# Editing a nanobody against a DUF1428 protein

The target is a DUF1428 domain-containing protein from an Anaerolineales bacterium.

Target sequence: MFISIYIYRVPRENVDVFLRVQRDAAEIYRCWGAIDDVTFAPVSLEAKYGCAGFTGAFDIRDGEEVFIGVSSFHDRAHHDTVMAQVDRDERISELYEEVASLLDIGRVVRGEFERVERPGN

Starting nanobody, numbered sequentially along the chain: QVQLQESGGGLVQAGGSLRLSCAASGTISIIFRAGWYRQAPGKERELVAGITIFGGTKYADSVKGRFTISRDNAKNTVYLQMNSLKPEDTAVYYCAVRGTDRTRPYDLYIYWGQGTQVTVSS

Backbone model:
Amino acid sequence: MFISIYIYRVPRENVDVFLRVQRDAAEIYRCWGAIDDVTFAPVSLEAKYGCAGFTGAFDIRDGEEVFIGVSSFHDRAHHDTVMAQVDRDERISELYEEVASLLDIGRVVRGEFERVERPGN
Amino acid sequence: QVQLQESGGGLVQAGGSLRLSCAASGTISIIFRAGWYRQAPGKERELVAGITIFGGTKYADSVKGRFTISRDNAKNTVYLQMNSLKPEDTAVYYCAVRGTDRTRPYDLYIYWGQGTQVTVSS
Repeated sequence: MFISIYIYRVPRENVDVFLRVQRDAAEIYRCWGAIDDVTFAPVSLEAKYGCAGFTGAFDIRDGEEVFIGVSSFHDRAHHDTVMAQVDRDERISELYEEVASLLDIGRVVRGEFERVERPGN
Repeated sequence: QVQLQESGGGLVQAGGSLRLSCAASGTISIIFRAGWYRQAPGKERELVAGITIFGGTKYADSVKGRFTISRDNAKNTVYLQMNSLKPEDTAVYYCAVRGTDRTRPYDLYIYWGQGTQVTVSS
């Protein structure tokens, strides 16, 4: 399992358009072969269990909502194959530029992760 | 203020090569797409090559296989490698960048360079 994660801080007035853009992008990701592409709404962002919360770790301005986008793939090779096509799809480029008009892209945090396997001795 | 500095144009014989550079500076923040356009005398300006923030490229049919666009994000610079040049490639070449200005992060604008002359002699 390989995932890409994006953490968005979205002005509340732009959430409906942002979620439509995410749905359109998700369909294109799946068409190119991603296992899935899913956007998650916030449920609890506060500090809990002795852990910091998103509200303490990120600068979340008044009137912003946090969303997480997750794309999933079988492994790194599958991710690289699918993303070579997604990255060349003009529709994806246009959707990303639309996101840039809805929020500050410079405040989006992203990363790519592989499922941790049990280490061999 | 966003500034585009173009370089690498000039005179070259047919079959030769040139590398154009376009360095973006000033208040430019994020470049979502960049490209090279060209305009020959009496003709309309045409897209030669484009590259997106994702690395996706596109080329005019007349330059496919001969020209390569690339970008260096660390230098905010876009390159056009032009190989196997022909007299019909003679034109003023313009760098164009669509991106955000740090002073207006929600607005995407297109910025244009002043152009650089490429002349290919037979």

All structures and outcomes here are a model's predictions, plausible but unverified by measurement.

## 1. Design R33N

Q: The binder's R33, in CDR1, forms salt bridges with the target's E90 and E97. What does R33N do?

A: It is predicted to weaken binding greatly, and the model cannot place the nanobody reliably. Asparagine is short and neutral, so it probably neither reaches the two glutamates nor offsets their charge.

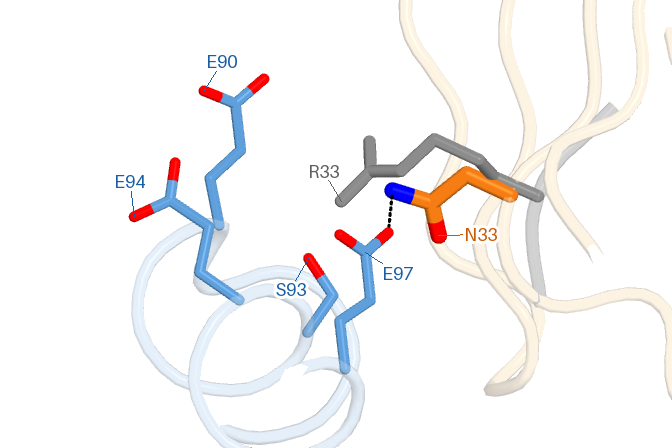
R33N near the target's E90 and E97, with the old side chain gray, the new one orange and target residues blue. The close-ups each come from a single predicted structure, whose polar contacts are dashed; a bond that most other predictions lack is treated as absent in the text.

## 2. Design G56P

Q: G56, in the binder's CDR2, just grazes the target's D87 and R88. How does G56P fare?

A: Predicted affinity is far lower, with no dependable binding geometry. Proline restricts the backbone where glycine leaves it free, which may distort the loop that also carries the binder's I53 and F54.

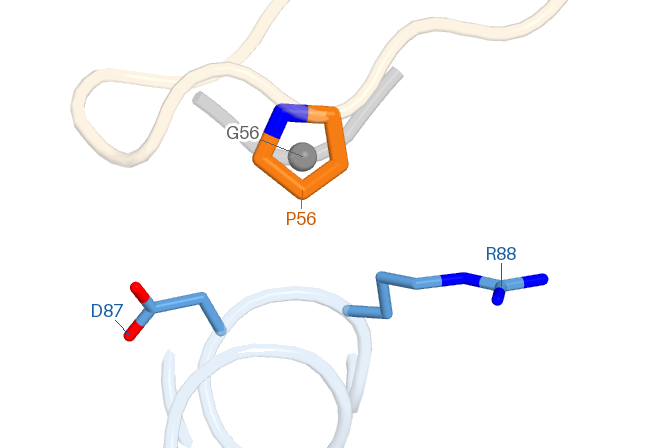
G56P beside the target's D87 and R88.

## 3. Design R33K

Q: R33K puts another positive residue in place of the arginine that pairs with the target's E90 and E97. What follows?

A: The edit is predicted to diminish binding, though less severely than asparagine, and the placement is again uncertain. Charge seems to be only part of the requirement. Arginine's broad guanidinium group can engage two carboxylates more readily than lysine's single amino group.

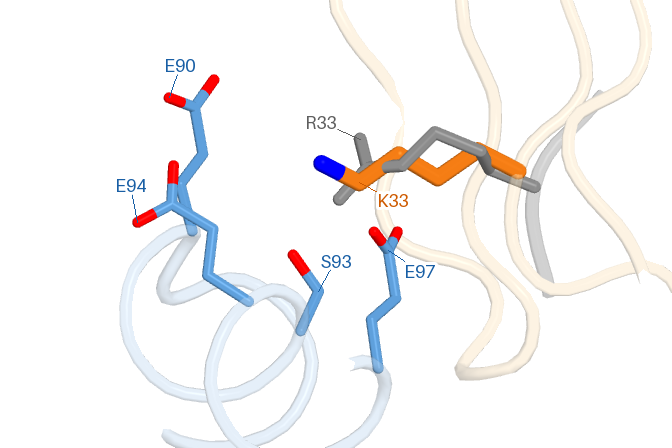
R33K with the target's E90, S93, E94 and E97.

## 4. Design I53V

Q: The binder's I53, in CDR2, rests against the target's Y96. What is the effect of I53V?

A: It is predicted to destabilize the complex badly, leaving no trustworthy arrangement. Valine is just one carbon smaller, so the fit against the tyrosine ring may depend on isoleucine's extra reach.

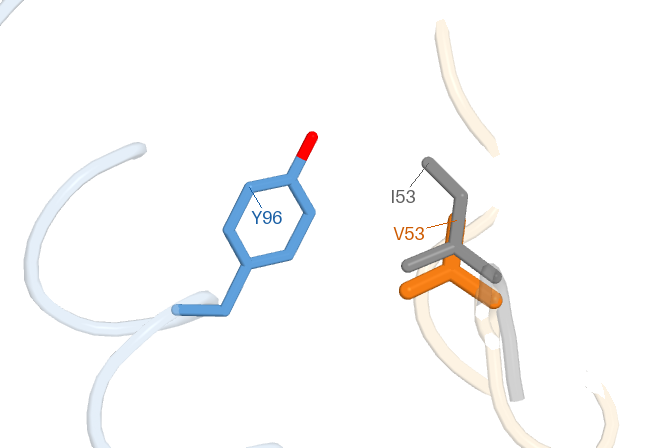
I53V next to the target's Y96.

## 5. Design T52N

Q: T52, in the binder's CDR2, only brushes the target's D87 and S93. How does the complex respond to T52N?

A: The edit is predicted to be very harmful, and the model settles on no clear binding mode. Such light contacts do not explain the loss. Threonine's compact, branched shape may help set the loop's conformation.

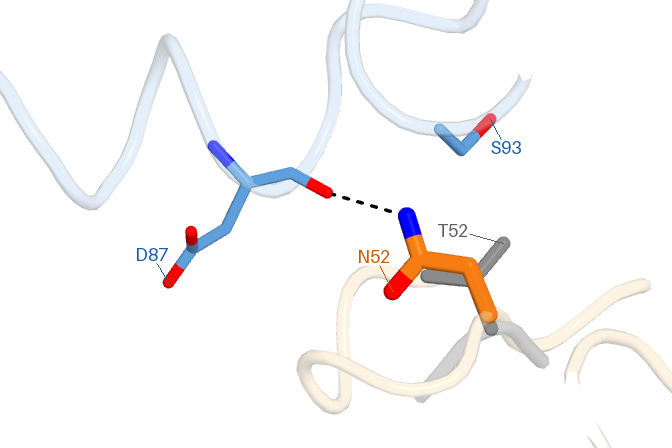
T52N near the target's D87 and S93.

## 6. Design R98N/Y106G

Q: In the binder's CDR3, R98 makes a salt bridge with the target's E97, and Y106 lies against the target's L102 and L103. What comes of R98N/Y106G?

A: Predicted affinity falls sharply, and the nanobody's position becomes doubtful. One edit removes a charge partner and the other a whole side chain. Either could be responsible, and this design cannot separate them.

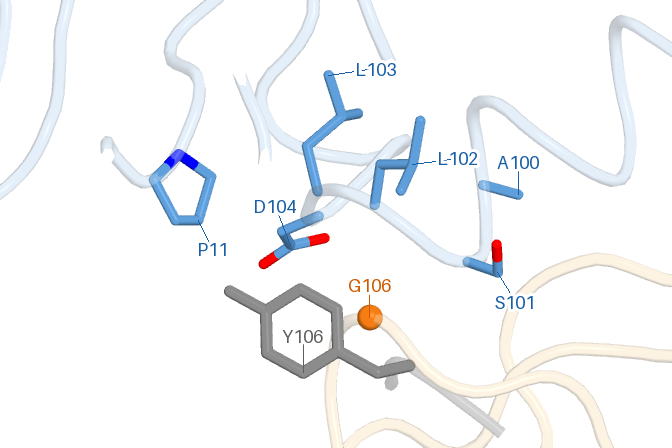
Y106G, one of the two edits, near the target's L102, L103 and D104.

## 7. Design T52N/I53F

Q: The binder's T52 lightly meets the target's D87 and S93, while I53 leans on the target's Y96. What does T52N/I53F bring?

A: The pair is predicted to weaken binding severely, with no reliable model of the complex. T52N alone already gives a large loss, so we learn only that phenylalanine at 53 does not rescue it.

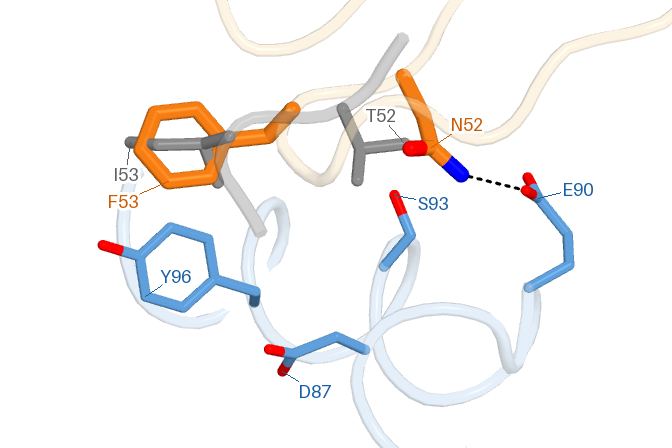
T52N/I53F with the target's D87, E90, S93 and Y96.

## 8. Design I30L/F54Y

Q: The binder's I30, in CDR1, contacts the target's I105. Its F54, in CDR2, nestles among the target's D87, I92, S93 and Y96. How does I30L/F54Y turn out?

A: It is predicted to be highly harmful, and the docking is unresolved. Leucine shifts a branch point, while tyrosine adds a hydroxyl that needs room and a polar partner. Either might spoil a close fit. The starting design is still the current lead.

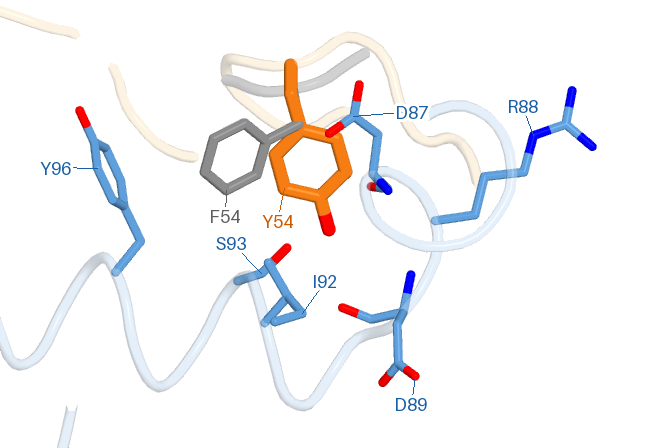
F54Y, with the variant laid onto the earlier design's pose, near the target's D87, I92, S93 and Y96.

## 9. Design Y106R

Q: The binder's Y106 sits against the target's L102 and L103, where a helix gives way to a loop. What happens with Y106R?

A: It is predicted to boost binding, and this design becomes the current lead. R106 keeps the contact with L103 but not L102, and the binder's P105 now meets the target's D104. Arginine's long hydrocarbon stem can lie against leucine, and the loop may settle more favorably. The nearby D104 might also welcome a positive charge, although no salt bridge appears.

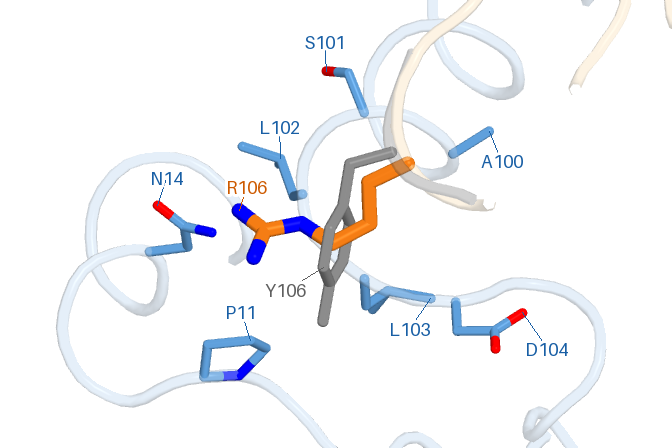
Y106R near the target's L102, L103 and D104.

## 10. Design P105F/R106S

Q: In the current lead, P105 touches the target's D104 and R106 touches the target's L103. Where does P105F/R106S leave the complex?

A: It is predicted to destabilize the complex greatly, and no convincing orientation emerges. Losing proline may loosen CDR3, and serine may be too short to reach L103. Both designs with a small residue at 106 fare poorly, but each carries a second edit.

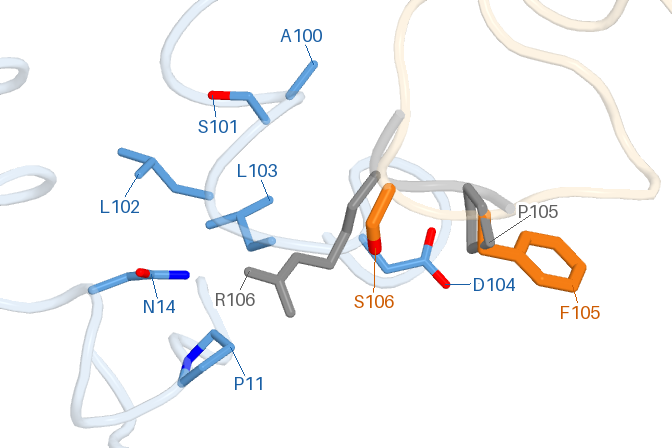
P105F/R106S with the target's L102, L103 and D104.

## 11. Design A34S/D101T

Q: Neither the binder's A34, in CDR1, nor its D101, in CDR3, has a lasting contact with the target. What does A34S/D101T do to the current lead?

A: Predicted affinity is higher, so both edits join Y106R in the current lead. Neither new residue touches the target steadily, and contacts do not explain the gain. The loops may be better supported, or losing a negative charge may help near an acidic surface. Neither edit can take the credit alone.

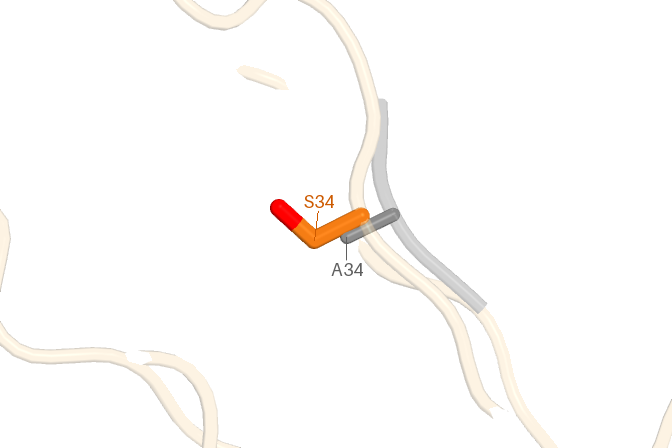
A34S, with no target residue close enough to be drawn.

## 12. Design G56A

Q: The binder's G56 skims the target's D87 and R88. What is the result of G56A?

A: The edit is predicted to be harmless, with no clear gain, and is not carried forward. A56 now rests on R88. The position seems to have room for a methyl group, which suggests that proline's trouble lies in its ring and backbone constraints. An added contact need not improve a design.

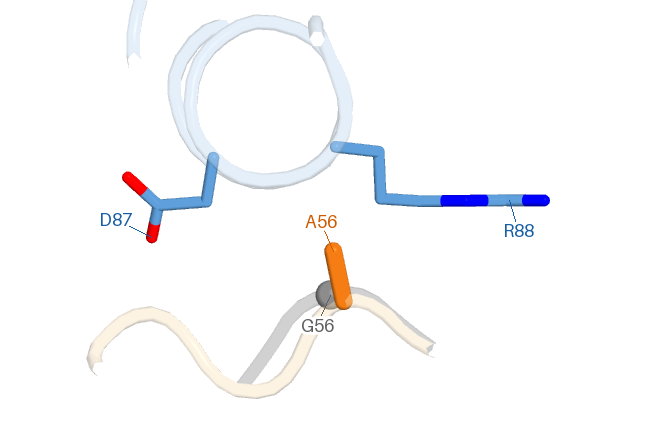
G56A beside the target's D87 and R88.

## 13. Design F32Y/I53V

Q: The binder's F32, in CDR1, lies across the target's Y96, E97, A100 and I105, and its I53 also meets Y96. How does F32Y/I53V compare with the current lead?

A: The pair is predicted to diminish binding substantially. Y32 retains Y96, E97 and A100 but loses I105. V53 still touches Y96, while the binder's F54 loses the target's I92. The hydrophobic cluster appears to loosen. Since I53V is costly by itself in the starting design, the hydroxyl at 32 cannot be singled out.

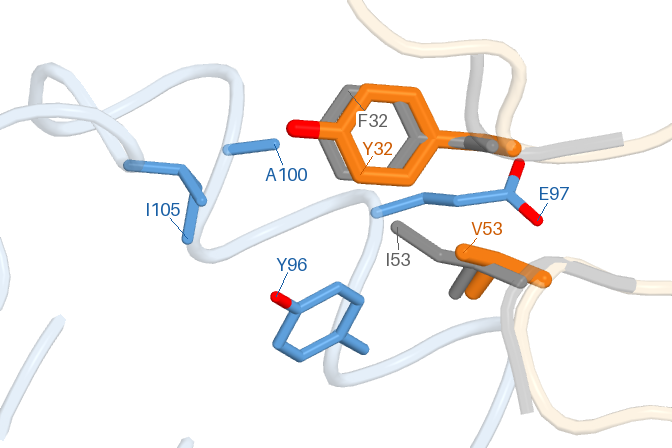
F32Y/I53V with the target's Y96, E97, A100 and I105.

## 14. Design F32S/F54W

Q: The binder's F32 covers the target's Y96, E97, A100 and I105, and its F54 fits among the target's D87, I92, S93 and Y96. What about F32S/F54W?

A: Predicted affinity is much lower, and the model is unsure where the nanobody sits. Serine gives up a broad nonpolar face, and tryptophan may overfill the other site. Both rings flanking Y96 change together, so their separate roles remain unknown.

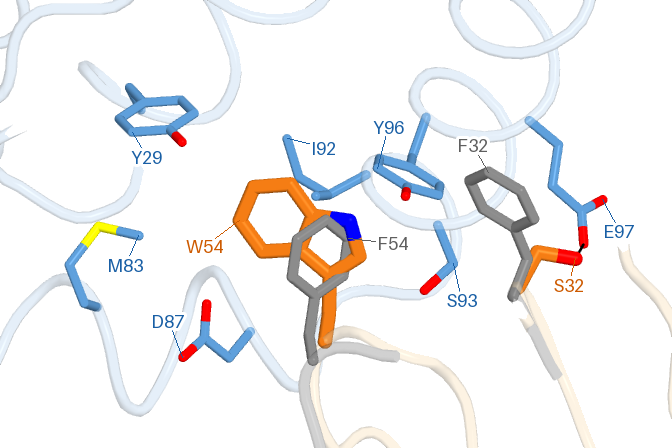
F32S/F54W near the target's D87, I92, S93, Y96 and E97.

## 15. Design T52N/G99A

Q: The binder's T52 makes glancing contact with the target's D87 and S93, while G99, in CDR3, has no persistent target partner. What does T52N/G99A do in the current lead?

A: It is predicted to weaken binding, and is set aside. N52 presses against S93, the binder's R33 gains a hydrogen bond to that serine, and A99 makes no steady contact. These additions do not account for the loss. Every design with N52 falls behind, consistent with the loop preferring threonine, though G99A may contribute here.

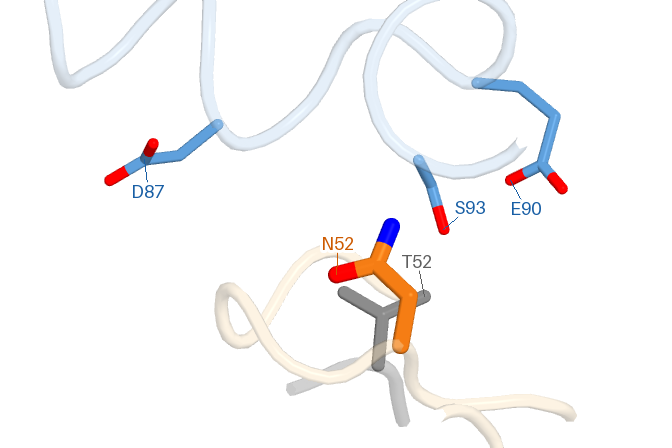
T52N near the target's D87, E90 and S93.

## 16. Design I30G

Q: The binder's I30 sits against I105 in a target loop. What follows from I30G?

A: The edit is predicted to be very harmful. G30 has no sustained contact with the target. Removing the side chain probably uncovers I105 and may make CDR1 more flexible, suggesting that even a contact with a single residue can matter greatly.

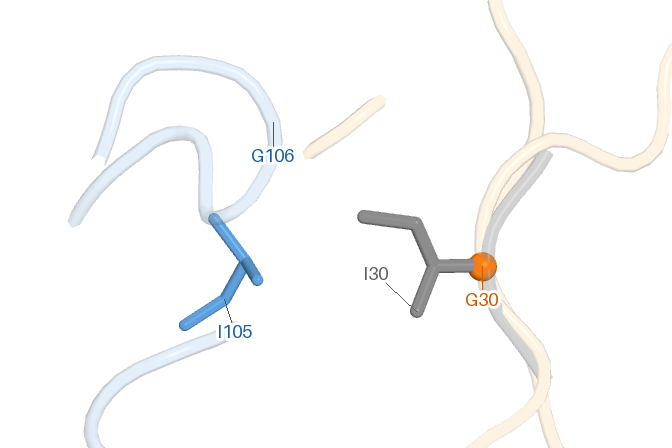
I30G beside the target's I105 and G106.

## What this target wants from a binder

The best design is A34S/D101T/Y106R, from designs 9 and 11. Its predicted affinity is far higher than that of the starting nanobody, and its interface is modelled with confidence.

Final sequence: QVQLQESGGGLVQAGGSLRLSCAASGTISIIFRSGWYRQAPGKERELVAGITIFGGTKYADSVKGRFTISRDNAKNTVYLQMNSLKPEDTAVYYCAVRGTTRTRPRDLYIYWGQGTQVTVSS

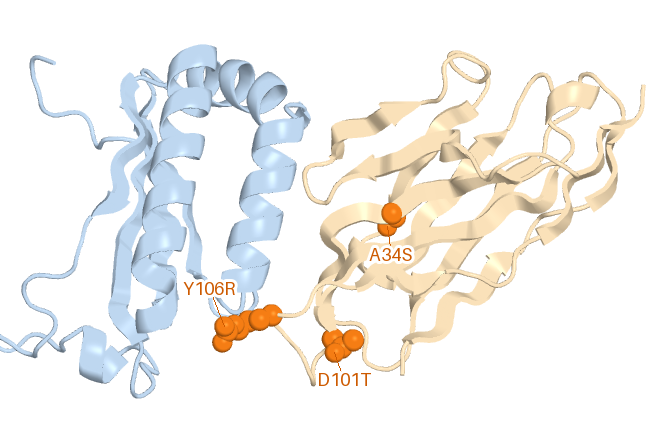
The final complex, with the target pale blue, the binder pale orange and side chains that differ from the start as orange spheres.

The predictions favor closely fitted hydrophobic side chains around the target's Y96, supplied by the binder's F32, I53 and F54. The binder's I30 and F32 cover the target's I105, and its untested L108 lies against the target's E97 and A100. Single edits support isoleucine at 30 and 53, whereas the case for the two phenylalanines rests on paired edits.

The target's acidic helix face favors arginine. The binder's R33 bridges E90 and E97, and even lysine falls short there. Its R98 also pairs with E97, though it is never edited alone. At the target's L103 and D104, the predictions favor the binder's R106 beside P105. Away from the contacts, they favor the binder's S34 and T101 as a pair.

In the binder, the predictions argue against shrinking the hydrophobic contacts, replacing R33, or putting asparagine at 52 or proline at 56, where glycine and alanine serve about equally well.